# Editing a minibinder against a PD(D/E)XK endonuclease domain-containing protein

The target is a PD(D/E)XK endonuclease domain-containing protein from metagenomes.

Target sequence: MGTQLNNAIGVAGELRVMSELLLRGHKPAKSYLEDGVDILLPNGLGIEVKSAHRCHLIVAEGRKPRSTYLFTLKGGGRKMPQNLQECDFLVLWCIDEDYFLIIPKADIKTTVVAVDKLTPLSKYAKYKNRWDLLQGEIK

Starting binder sequence: SRREEYRRFLKNAKRALKKQRPPFAFNSSKYSPSERRSVEQFIVAFERTIEQFESFLEDDEEDGDDEFDEDLFALLQLLPDFLRRRRR

The predicted pose of the binder on its target:
Amino acid sequence: MGTQLNNAIGVAGELRVMSELLLRGHKPAKSYLEDGVDILLPNGLGIEVKSAHRCHLIVAEGRKPRSTYLFTLKGGGRKMPQNLQECDFLVLWCIDEDYFLIIPKADIKTTVVAVDKLTPLSKYAKYKNRWDLLQGEIK
Amino acid sequence: SRREEYRRFLKNAKRALKKQRPPFAFNSSKYSPSERRSVEQFIVAFERTIEQFESFLEDDEEDGDDEFDEDLFALLQLLPDFLRRRRR
């Protein structure tokens, strides 16, 4: 159940990002190679897509449960996963609130990305729905 | 030292999580399938974060731009509450 559901969520995320890019006038190409990036743009940008529902941390009785989006990047240990080494952007779909984080690879320093609440002060707020970054400009 | 405190904390956290890998260590009958998936995802995230911080603490390079991700370390500090809930 978990493995089959996770695969479907991943495919749905890739399709959803393709749809978003098309609606914004991009001409994305979907890659089906397992060890390549997920999506290629004509300007040469490679995109890796990760998708997650919120995970809920069950805590001691009388305290609020903590919930977060957890994105575990491929691979383990000290080195960046191979897929991220080949991409230019990581696109994270936070399914339950239906927003995207568009993150340049150069800004990714960890193998886990955890997003609790995306307030204006969150370190990830500057990436929210920044589809404009995929045109080769950084604003 | 502070690095030594982190190493000790991470070593203890890793040992505690290792005891939780079998499903029955979760007292899984208390949780819905969705809740069990969340627990498993947190365990994986905790393990990955511990591994990365152990690697960070072992690296003596003077790079200076190493990332000690305070948000992820703060997530690890929820581990005692996570383990307490699962035991009773």

All structures and binding outcomes described here are computed predictions, and none has been measured.

## Variant 1: D81N

Binder D81 lies in helix 3 of the starting design, which has no reliable placement on the target. What happens when asparagine removes its charge?

Prediction: Predicted affinity falls. The variant cannot be placed reliably either, so no contacts explain the drop, and the starting design remains the running best.

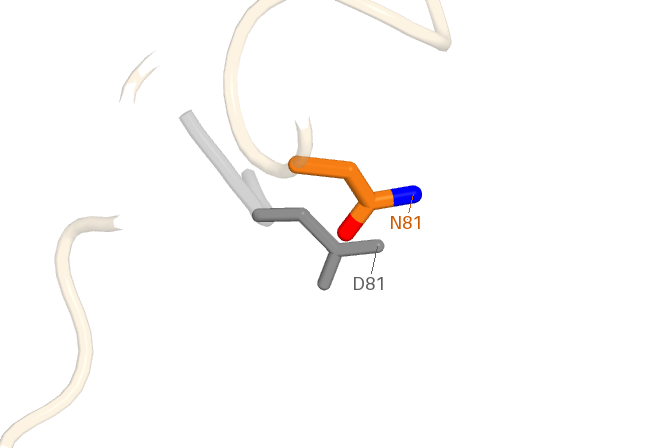
D81N, with the old binder overlaid on the new pose, shows the old side chain in gray and the new in orange; target residues, otherwise blue, are too distant to appear. Throughout, dashed lines are the polar contacts of just the one model drawn; only those that persist from model to model count as bonds in the text.

## Variant 2: R85V

Binder R85, in the loop after helix 3, has no contacts that can be assigned. How does a small, nonpolar valine fare there?

Prediction: Predicted binding is weaker, and the edit is dropped. The pose stays uncertain, leaving the cause unknown.

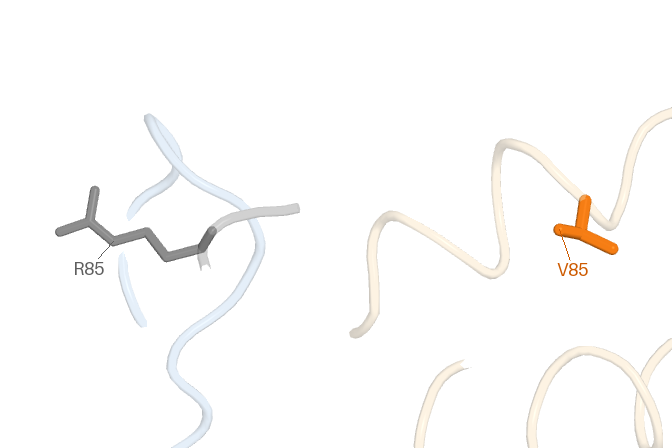
R85V, with the old binder overlaid on the new pose and no target residue nearby.

## Variant 3: T49V/L72M

Binder T49 in helix 2 and L72 in helix 3 have no established target partners. What follows from replacing a hydroxyl with a methyl at 49 and making 72 more flexible?

Prediction: Predicted affinity falls, so neither edit is kept. With the pose still unresolved and both edits made together, the loss cannot be traced to either.

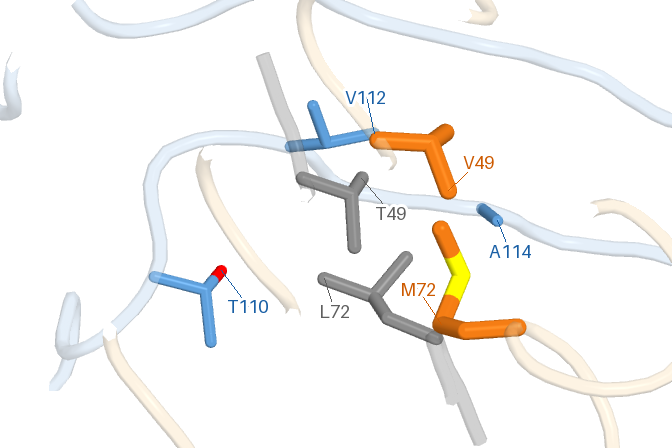
T49V/L72M with target T110, V112 and A114.

## Variant 4: E51D

The contacts of binder E51, in helix 2, are likewise unknown. Does it matter if the same charge sits on a shorter side chain?

Prediction: The variant has weaker predicted binding, and E51 stays. No dependable pose emerges to suggest why.

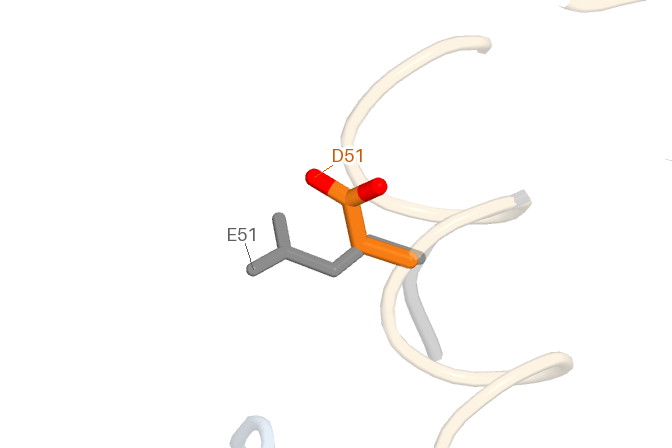
E51D, with the old binder superposed on the new pose and no target residue in range.

## Variant 5: S38D/F82M

Binder S38 sits in helix 2 and F82 just past helix 3, both without assignable contacts. What do an added acid and a flexible replacement for the ring do?

Prediction: Predicted affinity rises, and this becomes the running best. The binder now has a defined pose, in which D38 rests against target C55 and hydrogen-bonds to the backbone of target H56, while M82 meets target L57. A carboxylate suits a backbone NH and methionine suits a nonpolar neighbor, so either edit or both may be responsible.

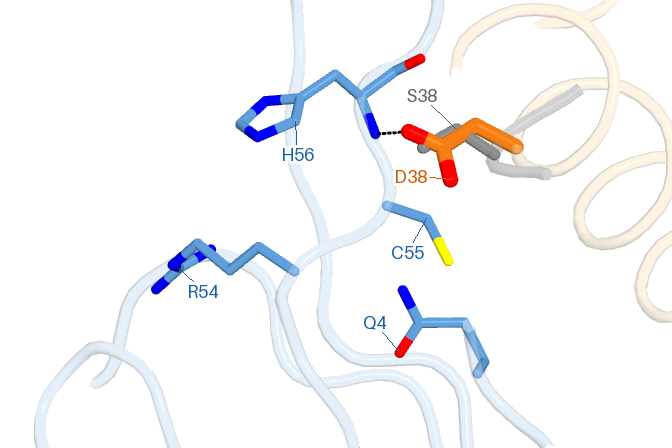
S38D with target Q4, R54, C55 and H56.

## Variant 6: R85L

In the running best, binder loop residue R85 lies against target I58 and A60. How does leucine do beside these nonpolar residues?

Prediction: Predicted binding is much weaker, and R85 is retained. The binder loses its defined pose. Arginine's reach or charge may help hold an arrangement that is still fragile at this stage.

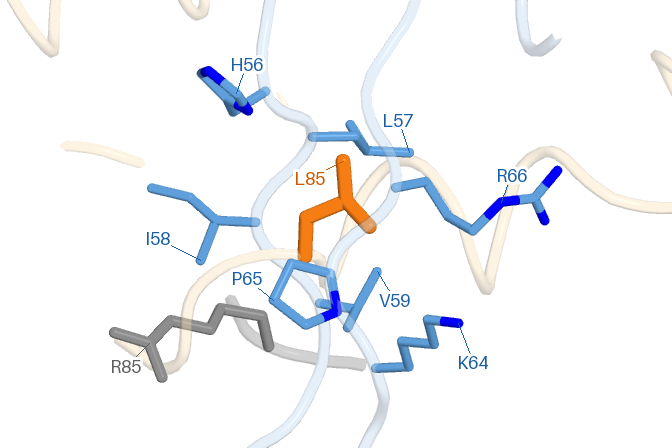
R85L, overlaid on the earlier design's pose, with target residues including L57, I58, V59 and R66.

## Variant 7: P23F

Binder P23, in helix 1, makes no lasting contact with the target. What is the effect of phenylalanine here?

Prediction: Predicted affinity rises sharply, and P23F joins the running best. F23 has no lasting target contact either, but binder V39 now meets target I58, and binder D71 gains packing and a salt bridge with target K123. The effect is probably indirect: replacing proline may steady the helix, or the ring may improve the binder's internal packing.

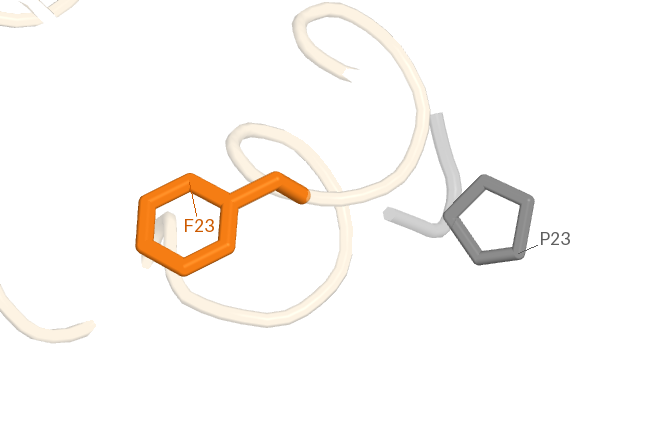
P23F, with the old binder overlaid on the new pose and no target residue close enough to show.

## Variant 8: A74D

Binder A74, in helix 3, has no consistent target partner. What happens when it becomes aspartate?

Prediction: Predicted affinity falls steeply, so alanine stays. The binder can no longer be placed with confidence. Aspartate favors helices less than alanine and is costly to bury, so it may disturb helix 3.

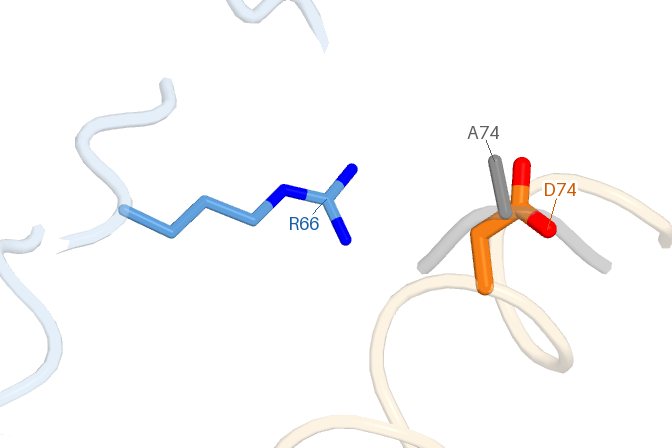
A74D with target R66.

## Variant 9: R48L

From helix 2, binder R48 contacts target T72 and V112 and hydrogen-bonds to the backbone of target L73. How does leucine compare?

Prediction: Predicted binding is stronger, and R48L is carried forward. L48 gives up the hydrogen bond, keeps target T72 and V112, and adds packing against target R78. Leucine plausibly suits this partly nonpolar patch while removing a positive charge near the target's arginine.

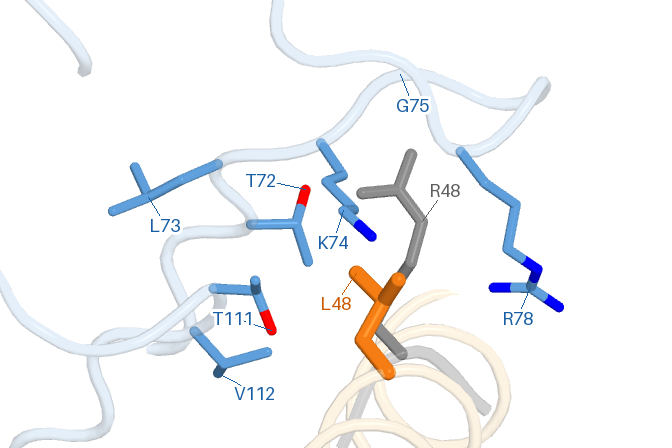
R48L with target residues including T72, L73, R78 and V112.

## Variant 10: L78H

Binder L78, in helix 3, leans on target R66. What does a polar histidine ring do in its place?

Prediction: Predicted affinity falls a long way, and the edit is discarded. H78 still touches target R66 and now hydrogen-bonds to it, while binder S55 reaches target R78. However, binder D71 loses its salt bridge to target K123, and binder L75 and L83 lose their packing against target I58 (for L83) and L70 (for L75). Histidine may shift helix 3 at a cost the new bond cannot repay.

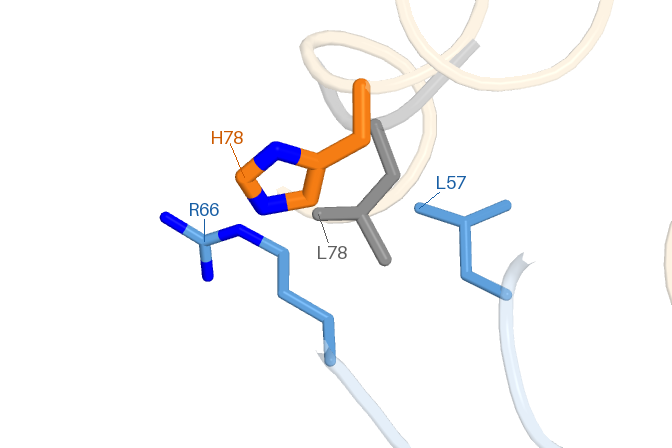
L78H with target L57 and R66.

## Variant 11: Q52E/D69H

Binder Q52, in helix 2, hydrogen-bonds to the backbone of target K109 and T111, and binder loop residue D69 forms a salt bridge with target K123. Both touch target T110. What if position 52 gains a negative charge and 69 loses one?

Prediction: Predicted binding is far weaker, and neither edit is kept. E52 still touches target T110 and bonds to the backbone and side chain of T111, but loses K109, perhaps because glutamate lacks glutamine's hydrogen-bond donor. H69 has no lasting contact. Binder F68 gains target T110, while binder L72 loses target V112. Either edit could account for the drop.

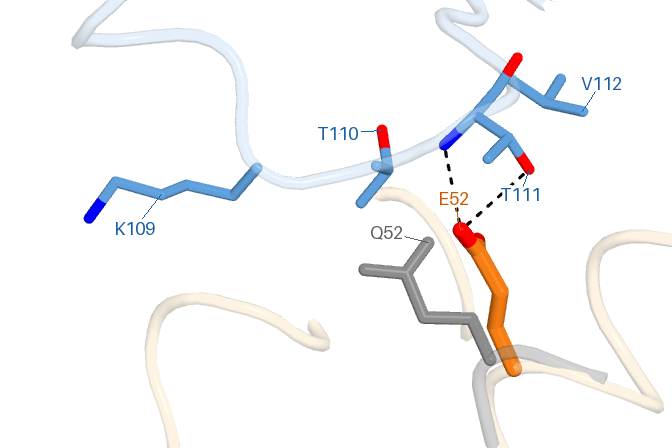
Q52E with target K109, T110, T111 and V112.

## Variant 12: Q41T

Binder Q41, in helix 2, sits against target C55. How does the shorter, branched threonine fare?

Prediction: Predicted affinity is about unchanged, and the running best keeps Q41. T41 touches target L70 as well as C55. Any benefit from that packing may be offset by threonine's poorer fit to a helix.

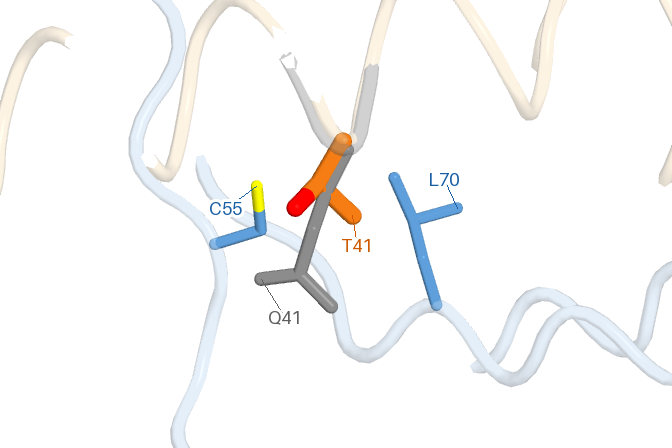
Q41T with target C55 and L70.

## Variant 13: F42L

The ring of binder F42, in helix 2, nestles among target C55, H56, L57, T68 and L70. What happens with leucine, which is also nonpolar?

Prediction: Predicted affinity falls sharply, so F42 stays. L42 retains target C55, L57 and L70 but misses H56 and T68. Binder L83 also loses its packing and backbone hydrogen bond with target I58. A new salt bridge from binder E51 to target K74 and contact between binder L78 and target L57 do not compensate. The site probably needs the breadth of the ring.

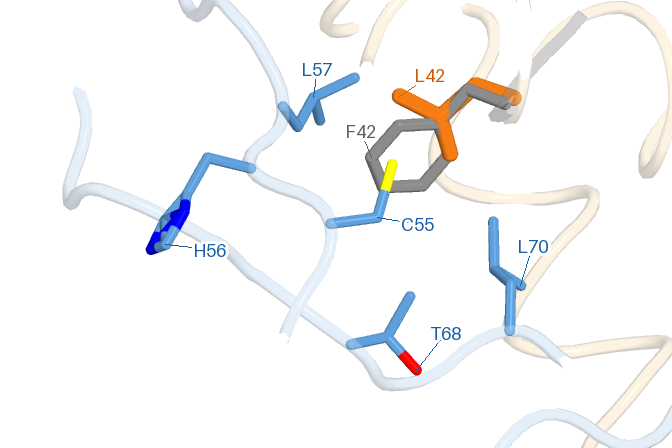
F42L with target C55, H56, L57, T68 and L70.

## Variant 14: Q41V

Binder Q41 still rests on target C55. What does valine, shaped like threonine but without the hydroxyl, do here?

Prediction: Predicted binding is weaker, and Q41 again remains. V41 touches target C55 and L70, as threonine does. Binder L78 gains target L57, but the salt bridge from binder D71 to target K123 disappears. Reaching target L70 from here is evidently not enough, and the position may prefer some polarity.

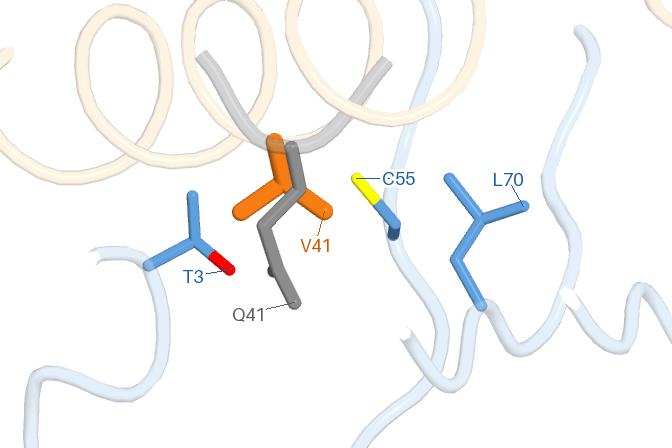
Q41V with target T3, C55 and L70.

## Variant 15: E70Q

Binder E70, in helix 3, has no persistent target contact. What follows from neutralizing it?

Prediction: Predicted affinity holds roughly level, and the edit is not adopted. Q70 also lacks a partner, suggesting that this charge matters little to the interface.

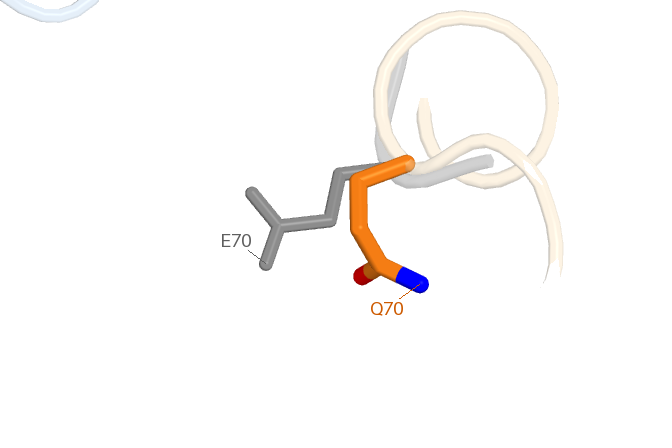
E70Q, with no target residue near enough to draw.

## Variant 16: R84P/R85L

In the current running best, neither R84 nor R85 in the binder's terminal loop holds a steady target contact. How do proline and leucine fare there?

Prediction: Predicted binding is much the same, and the running best stands. Neither new residue engages the target. R85L alone is costly in variant 6, where R85 has contacts to lose, so its effect seems to depend on the surrounding design, although compensation by P84 is also possible.

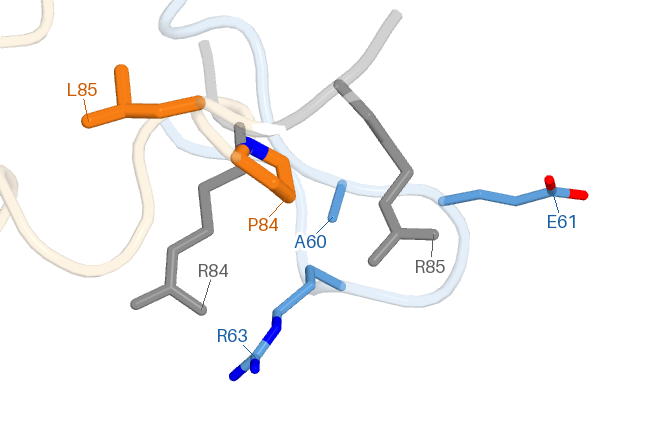
R84P/R85L with target A60, E61 and R63.

## Variant 17: V44F/D69H

Binder V44, in helix 2, only grazes target T72, while binder loop residue D69 touches target T110 and pairs with target K123. What comes of a large ring at 44 and histidine at 69?

Prediction: Predicted affinity falls heavily, and both edits are dropped. F44 lies against target T72 and K74, H69 disengages, and the pose shifts. Binder E67 takes up a salt bridge with target K123 and binder F68 meets target T110, but binder F42 loses target H56 and binder L72 loses target T110 and V112. D69H also appears in variant 11, which makes it a suspect, yet it is never tested alone and the bulk of F44 could contribute.

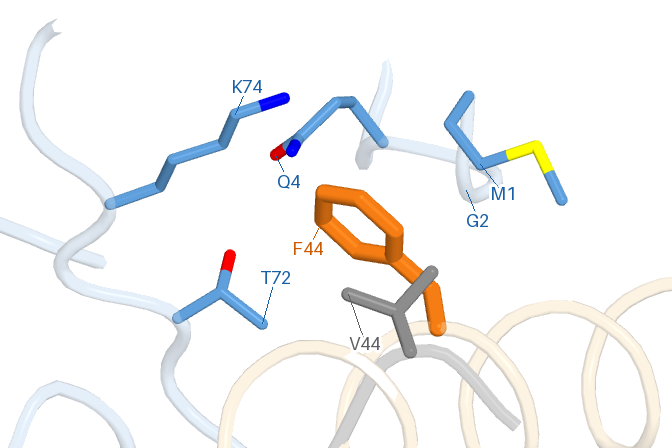
V44F with target M1, G2, Q4, T72 and K74.

## Variant 18: M82Y

Binder M82, in the loop after helix 3, contacts target L57. How does tyrosine compare?

Prediction: Predicted binding is weaker, so methionine stays. Y82 leaves target L57 and only brushes I58 and V59, while binder L78 picks up contact with L57. A flexible side chain may fit here better than a rigid ring, which is consistent with variant 5.

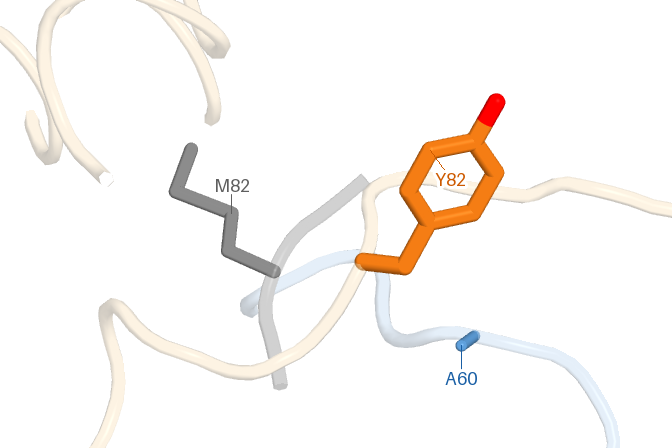
M82Y with target A60, the old binder overlaid on the new pose.

## The overall best design

The best design is variant 9, which carries P23F/S38D/R48L/F82M. Its predicted binding is far stronger than that of the start, and its interface is modelled with confidence.

Final binder sequence: SRREEYRRFLKNAKRALKKQRPFFAFNSSKYSPSERRDVEQFIVAFELTIEQFESFLEDDEEDGDDEFDEDLFALLQLLPDMLRRRRR

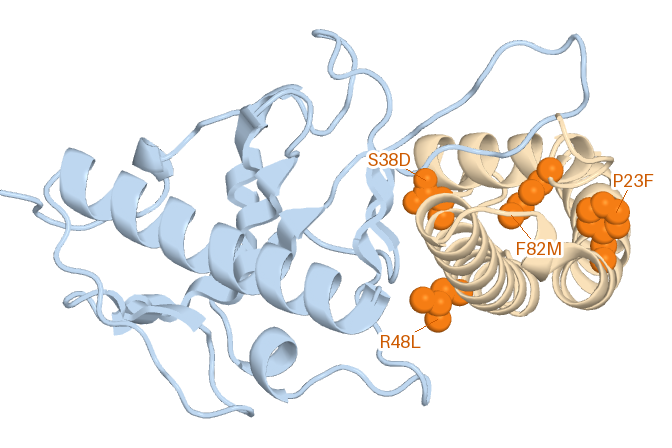
The whole final complex, with the target pale blue, the binder pale orange and side chains that differ from the start as orange spheres.

## What this target wants from a binder

The predictions favor nonpolar packing along binder helix 2. Position 42 does best with its aromatic ring among target C55, H56, L57, T68 and L70, and position 48 prefers leucine to arginine beside target T72, R78 and V112. Helix 3 adds leucines: binder L72 on target T110 and V112, L75 on target L70 and A114, and L78 on target R66. In the following loop, a flexible binder M82 suits target L57, and binder L83 pairs its backbone with that of target I58.

Polar contacts surround this packing in the model. Binder D38 bonds to the backbone of target H56, and the amide of binder Q52 to that of target K109 and T111. Acidic side chains meet the target's basic ones: binder E51 with target R78, binder D69 and D71 with target K123, and binder D81 with target R63. Without steady target contacts of their own, phenylalanine is favored over proline at binder position 23, and alanine over aspartate at 74.

The predictions argue against the binder edits F42L, L78H, Q41V and M82Y, and against D69H combined with either Q52E or V44F. Binder positions 70, 84 and 85 appear tolerant of the edits tried on the final design. Overall, the predictions favor preserving established packing and salt bridges over gaining a new contact at their expense.